The target was an ArsR family transcriptional regulator.

Target sequence: MSEGNPQINRVLDALGNQVRRDILLMLREGPMPVGTIATHFSISRPAISKHLRILQEADLVGYNINGTSNVFYLKPAGFRDLRVYLDLFWDDALAHFKRFAEGNRHLEP

Starting minibinder sequence: SLSPKEEFEELKEEYENYAENSDDEDNIFVYLAILAKLIKLIKKVKDPELFEEAADLLKEVMDKAFEKLDQ

Predicted structure:
């Protein structure tokens, strides 16, 4: 299991909010300034900035400063790390199931 | 509070409804959110038949999410 990997927990928590998922979908189309992102939602711009900070802390987005505006973009490496974690978690889940089935004296598949 | 079986049925329904009602590009990050919930469920499931069902769903949703993410 991925104990001692608090970053994955941050990723999973970040994905638990619908606004953050919608922001990620928008950024999939390309980098976008925070002001532009905010125009797509009914919540305040400070609330959007808070969501972006959560995504940044989970390493799912980054930003560049362009004049007075932060331009946000997806960070593919954060999602690849999540994929690696999920593959290992699934392998561990399958191994756990096999041990449980063997404990129940499984004869054959 | 929901039993693990009831939690599984809700997650399965959430996935199937979202996947079936997608007219356009799915929000692939919804699938990742469902995966997060499945991970939590699998860690507490003790019934081997439910465990197998949940693990199979996890794999199906993983494949869906990451196939689309790579595009």
């Amino acid at each position: 299991m991925s104990e001692g990997n608090p970053q994955i927990n941050r990723v999973l928590d970040a994905l638990g909010n619908q606004v953050r998922r919608d922001i990620l979908l928008m950024l999939r189309e390309g980098p976008m300034p925070v002001g532009t992102i905010a125009t797509h939602f009914s919540i305040s711009r400070p609330a959007i900035s808070k969501h972006l900070r959560i995504l940044q802390e989970a390493d799912l987005v980054g930003y560049n400063i362009n004049g007075t505006s932060n331009v946000f973009y997806l960070k593919p490496a954060g999602f690849r790390d999540l994929r690696v974690y999920l593959d290992l978690f699934w392998d561990d889940a399958l191994a756990h199931f096999k041990r449980f089935a063997e404990g129940n004296r499984h004869l054959e598949p | 509070s929901l039993s693990p079986k009831e939690e599984f049925e809700e997650l399965k329904e959430e996935y199937e409804n979202y996947a079936e009602n997608s007219d356009d590009e799915d929000n692939i990050f919804v699938y990742l959110a469902i995966l997060a919930k499945l991970i939590k469920l699998i860690k507490k499931v003790k019934d081997p038949e439910l465990f197998e069902e949940a693990a199979d769903l996890l794999k199906e949703v993983m494949d869906k999410a990451f196939e689309k993410l790579d595009q």

All structures and effects on binding came from computational prediction, and none was measured.

Step 1. Applied to the starting binder, p.Asn27Tyr/p.Phe51Tyr/p.Met62Leu was predicted to be strongly detrimental to binding. In binder helix 2, Asn27 had hydrogen-bonded to target Asp22 and the Arg21 backbone. In helix 3, Phe51 had rested against target Ala93, His96 and Phe97, and Met62 against target Leu86, Asp87 and Trp90. The variant could not be placed reliably, so no single substitution could be blamed. The starting sequence remained the working design.

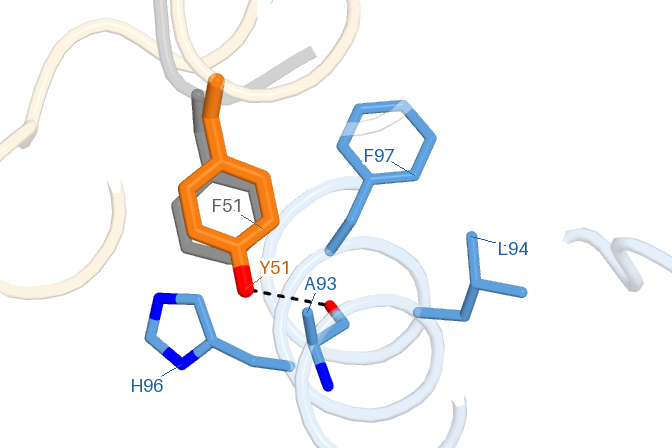
The p.Phe51Tyr site, with the old side chain in gray, the new one in orange, and target Ala93, Leu94, His96 and Phe97 in blue. Each close-up shows one of several predicted models, with close polar atoms joined by dashes; the text counts only contacts that most of the models share.

Step 2. Given p.Phe51Tyr alone, the binder was expected to bind about as well as before. The tyrosine kept the ring's contacts with target Ala93 and His96 but lost that with Phe97. The added hydroxyl seemed tolerable, which suggested that the loss in step 1 involved one or both of the other substitutions. The change was not kept.

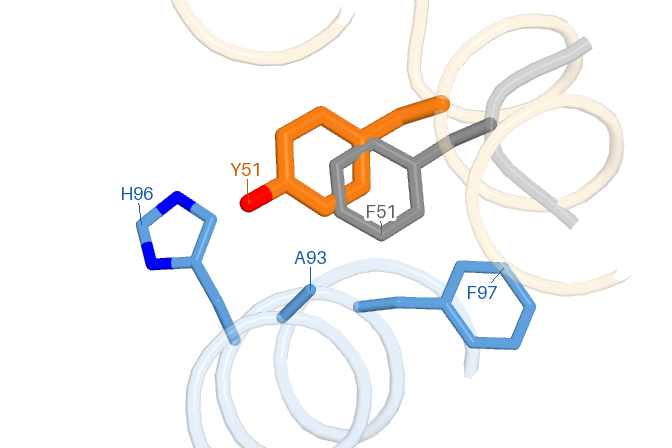
The p.Phe51Tyr site beside target Ala93, His96 and Phe97.

Step 3. With p.Phe29Glu/p.Lys59Ala/p.Asp70Leu introduced, predicted affinity fell sharply. Binder Phe29 had lain among target Leu15, Arg21, Leu24, Leu25 and Phe79, while Lys59 had leaned on target Trp90 and Asp70 had paired with target Arg83. No dependable complex emerged. Placing a carboxylate in a largely hydrophobic site was a plausible cause, but could not be separated from the removal of the lysine and the salt bridge. All were discarded.

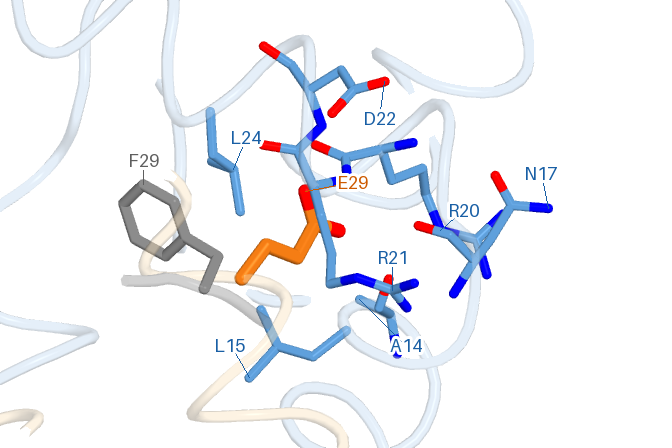
The p.Phe29Glu site, overlaid on the earlier design's pose, with target Ala14, Leu15, Asn17, Arg20, Arg21, Asp22 and Leu24.

Step 4. Once p.Val30Asp was introduced, the modelled interaction strengthened greatly. The valine, in binder helix 2, had only grazed target Arg21, whereas the aspartate formed a salt bridge with it. Giving that positive charge a partner apparently outweighed the loss of contact between binder Phe29 and target Leu15. This variant became the working design.

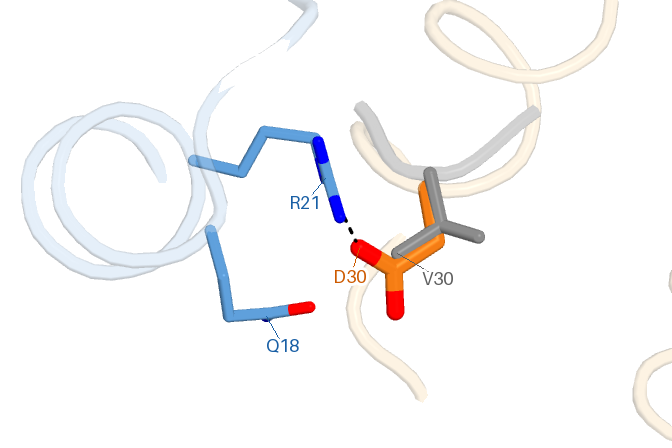
The p.Val30Asp site with target Gln18 and Arg21.

Step 5. After p.Leu35Ala, the complex was predicted to form less readily. Leu35 of binder helix 2 had merely brushed target Leu86, and alanine made no lasting contact. Binder Leu58 also lost its packing against target Trp90, so the leucine may have served to brace neighbouring interface side chains. It was retained.

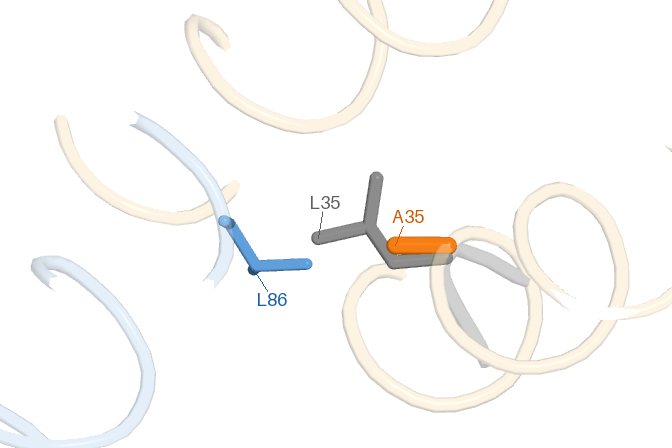
The p.Leu35Ala site next to target Leu86.

Step 6. Applied to the working design, p.Ala33Pro was predicted to be detrimental to binding. Proline touched target Arg21 as alanine had, and binder Asp30 gained a hydrogen bond to target Gln18. However, binder Ile39 and Phe51 parted from target Leu12 and His96, respectively, and binder Lys40 lost a salt bridge to target Asp13. Lacking a backbone amide hydrogen, proline may have distorted helix 2. Ala33 stayed.

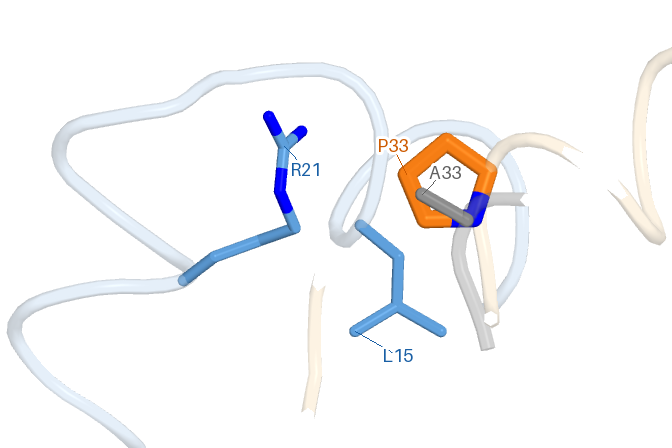
The p.Ala33Pro site with target Leu15 and Arg21.

Step 7. Given p.Ala55Leu, the binder was expected to bind the target better. This helix 3 position kept its backbone hydrogen bond to target Trp90, and the longer side chain now reached target Ala93 and Leu94. Leucine probably covered nonpolar surface that a methyl group had left open. It joined Asp30 in the working design.

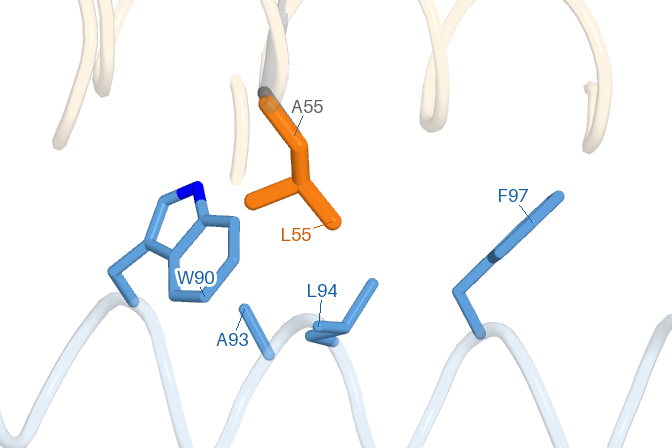
The p.Ala55Leu site among target Trp90, Ala93, Leu94 and Phe97.

Step 8. With p.Glu52Gly introduced, computed affinity held roughly steady. Glu52 of binder helix 3 had lain against target Phe97, which glycine scarcely reached. That contact appeared to contribute little, and the working design was left as it was.

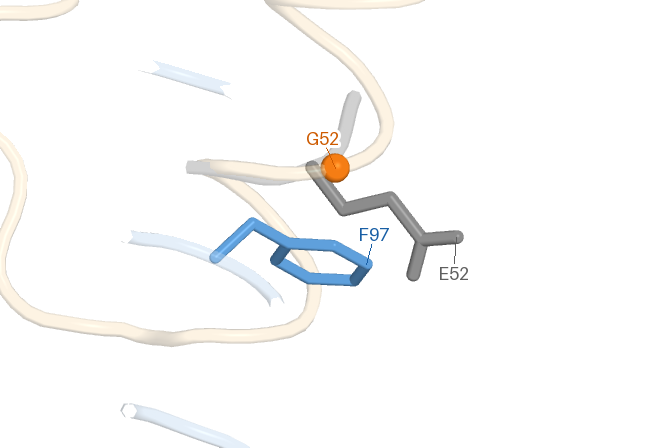
The p.Glu52Gly site beside target Phe97.

Step 9. Once p.Leu32Ala was introduced, the predicted interaction weakened severely. From binder helix 2, Leu32 had fitted against the hydrophobic cluster of target Leu15, Phe79 and Leu82. The alanine variant had no trustworthy binding mode, probably because a methyl group could not fill that space. Leu32 was kept.

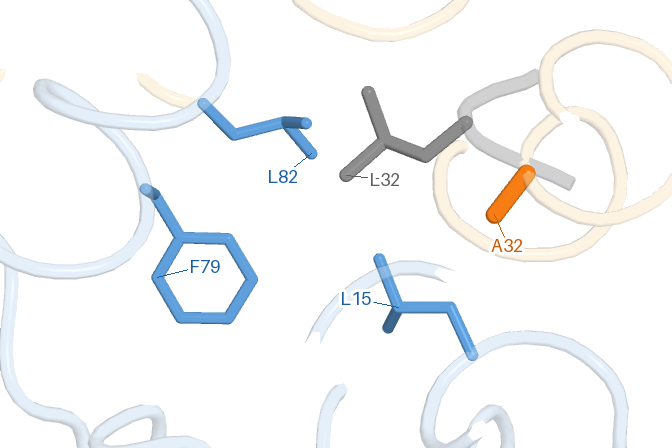
The p.Leu32Ala site with target Leu15, Phe79 and Leu82.

Step 10. After p.Ile28Asp, the complex was expected to form far less readily. Ile28 of binder helix 2 had packed against target Arg28. Although aspartate could in principle pair with arginine, the variant found no reliable placement and was dropped. An arginine also offers a hydrocarbon stem, and this position may have needed a nonpolar side chain to lie along it.

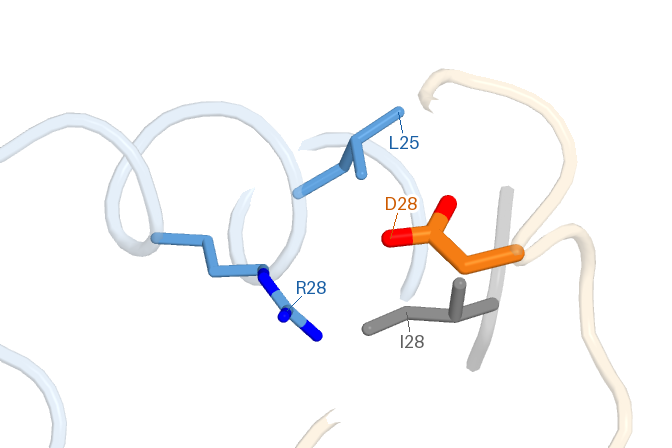
The p.Ile28Asp site, overlaid on the earlier design's pose, with target Leu25 and Arg28.

Step 11. Applied to the working design, p.Asp30Glu was predicted to benefit binding. Longer by a methylene, glutamate kept the salt bridge to target Arg21, packed against that residue and hydrogen-bonded to target Gln18, though it neared the like charge of target Asp22. Binder Glu25 gained a salt bridge to target Arg28, and binder Phe29 replaced Ile28 in packing against that arginine. Binder Asn27 lost its contacts with target Asp22 and Leu25. The extra reach seemed worth these costs, and Glu30 was carried forward.

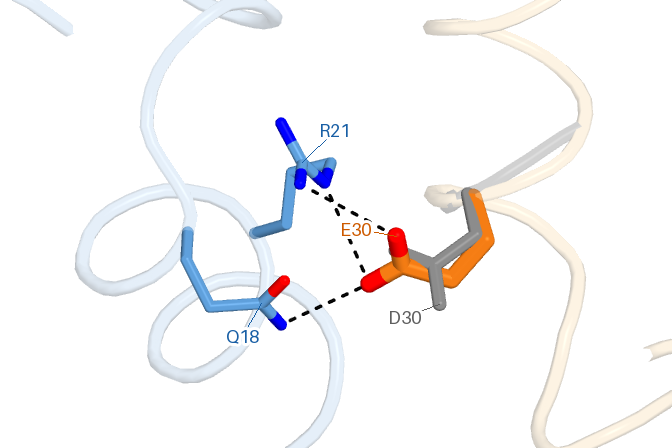
The p.Asp30Glu site with target Gln18 and Arg21.

Step 12. Given p.Pro48Ile/p.Phe51Tyr/p.Leu58Phe, all in helix 3, the binder was expected to bind better. Pro48 had touched only target Phe100, whereas Ile48 also reached Phe97 and Ala101. Binder Tyr51 kept the ring's contacts and added a hydrogen bond to the target Ala93 backbone. Binder Phe58 spanned target Leu86, Phe89 and Trp90, where leucine had by then met only Phe89.

Elsewhere, binder Ile28, Leu55 and Met62 picked up target Arg28, Phe97 and Trp90, respectively, while binder Ile39 lost target Tyr85 and Leu86, and binder Phe66 lost target Leu82. Fuller coverage of this aromatic-rich surface probably helped, but no substitution could be credited alone. All three entered the working design.

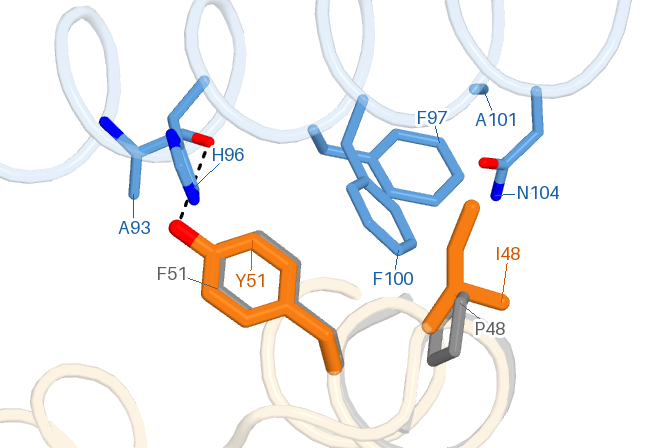
The p.Pro48Ile/p.Phe51Tyr sites with target Ala93, His96, Phe97, Phe100, Ala101 and Asn104.

Step 13. With p.Glu30Ile/p.Tyr51Arg/p.Met62Ile introduced, predicted affinity fell steeply. Binder Ile30 kept none of the glutamate's contacts, and Arg51 only skimmed target Phe97, giving up the tyrosine's packing and hydrogen bond. Binder Ile62 met target Arg83 and Leu86 instead of Leu86 and Trp90. Binder Leu32 also came away from target Leu15 and Phe79. With losses on both helices, the damage could not be apportioned, and the set was rejected.

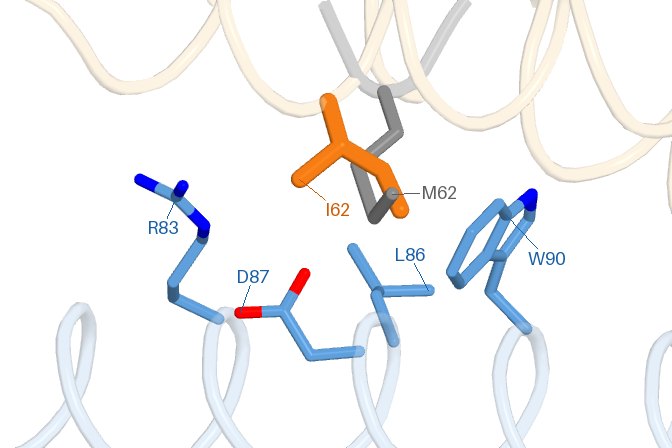
The p.Met62Ile site with target Arg83, Leu86, Asp87 and Trp90.

Step 14. Once p.Glu10Ile was introduced, the modelled interaction persisted essentially unaltered. Neither side chain at this position in binder helix 1 engaged the target consistently, which probably explained why trading a charge for a nonpolar group mattered so little. The substitution was not adopted.

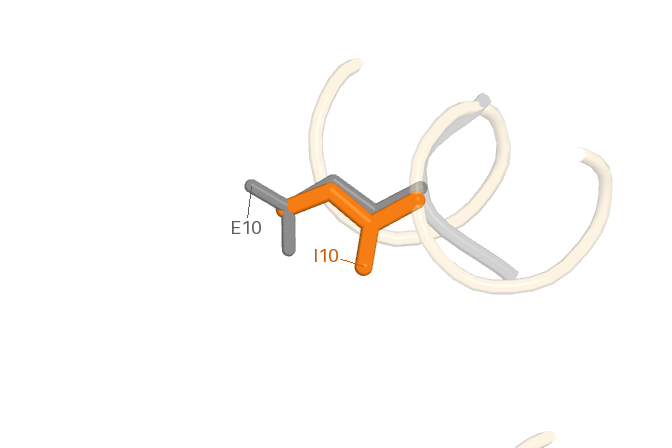
The p.Glu10Ile site, with no target residue near enough to draw.

Step 15. When the current working design underwent p.Glu52Gly, its complex was predicted to form about as readily. As in step 8, packing against target Phe97 dwindled to a marginal touch. Binder Ile48, Tyr51 and Leu55 also covered that ring, perhaps making the glutamate dispensable. With nothing gained, Glu52 stayed.

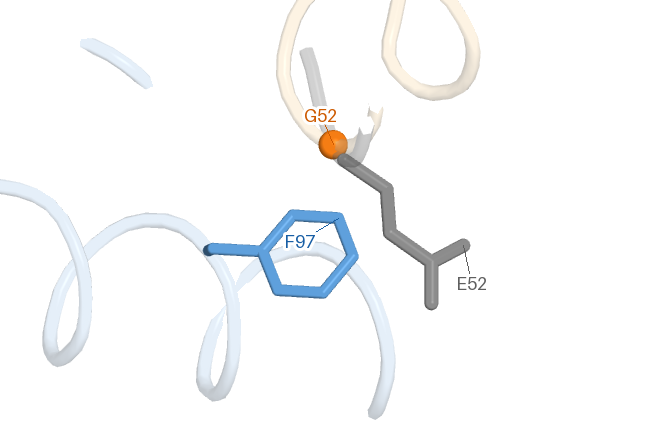
The p.Glu52Gly site and target Phe97.

Step 16. Applied to the working design, p.Glu30Val was predicted to impair binding. The restored valine hardly reached target Arg21 and could form neither the salt bridge nor the hydrogen bond to target Gln18. Binder Asn27 recovered its original contacts with target Arg21, Asp22 and Leu25, apparently without making up the difference. Glu30 was retained.

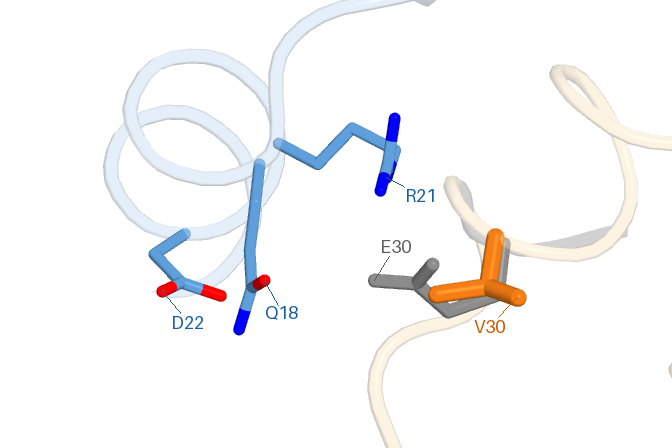
The p.Glu30Val site with target Gln18, Arg21 and Asp22.

Step 17. Given p.Phe29Gln, the binder was expected to bind far worse. Glutamine still lay against target Arg21, Leu24 and Leu25 but no longer reached Arg28 or Phe79, and binder Met62 lost target Trp90. A polar amide seemed a poor replacement for an aromatic ring in this mostly hydrophobic site, consistent with the glutamate-containing variant of step 3. Phe29 stayed.

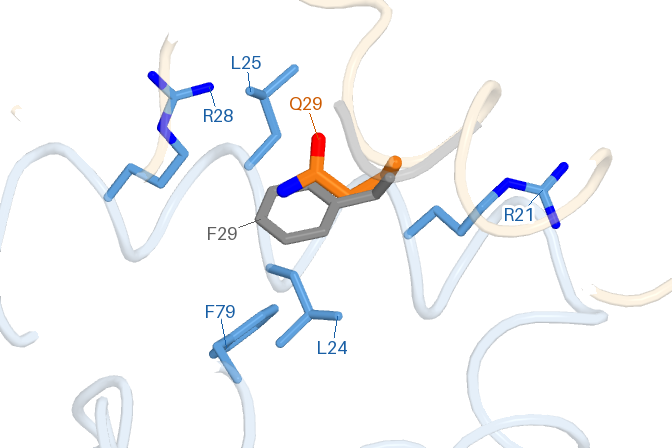
The p.Phe29Gln site among target Arg21, Leu24, Leu25, Arg28 and Phe79.

Step 18. With p.Glu25Pro/p.Glu30Asp/p.Glu52Gly introduced, computed affinity fell. Proline removed the salt bridge from binder helix 2 to target Arg28, Asp30 kept only its salt bridge to target Arg21, and Gly52 had little contact with target Phe97. Since the glycine had been neutral alone and Asp30 had been inferior to Glu30, the helix 2 changes were the likelier cause, though the proline's share was unknown. None was kept.

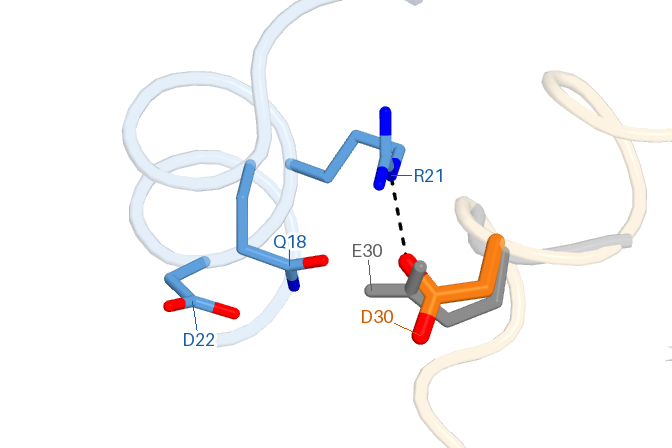
The p.Glu30Asp site with target Gln18, Arg21 and Asp22.

The best design was that of step 12. It differed from the start by p.Val30Glu/p.Pro48Ile/p.Phe51Tyr/p.Ala55Leu/p.Leu58Phe and was predicted to bind far better, with a confidently modelled interface.

Final sequence: SLSPKEEFEELKEEYENYAENSDDEDNIFEYLAILAKLIKLIKKVKDIELYEEALDLFKEVMDKAFEKLDQ

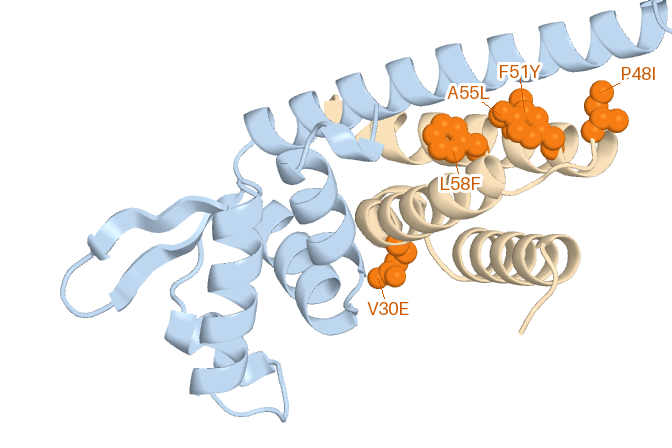
The whole final complex, with the target in pale blue, the binder in pale orange, and side chains that differ from the start as orange spheres.

Overall, the predictions favored hydrophobic anchors on binder helix 2: an aromatic ring at position 29 against target Leu24, Leu25 and Phe79, leucine at 32 against target Leu15, Phe79 and Leu82, and isoleucine at 28 along target Arg28. Beside these they favored an acid at binder position 30, preferably glutamate, which reached both Arg21 and Gln18 of the target. Binder Glu25 and Asp70 paired with target Arg28 and Arg83, though neither was tested alone.

On binder helix 3, the predictions favored large nonpolar or aromatic side chains facing the target stretch from Leu86 to Ala101. Binder Leu55 helped on its own, and Ile48, Tyr51 and Phe58 helped as a group, with Met62 retained alongside. Binder positions 10 and 52 were indifferent to the substitutions tried. The changes to avoid in the binder were an acid at 28, a polar residue at 29, a nonpolar one at 30, truncation of Leu32 or Leu35, and proline at 33 within the helix.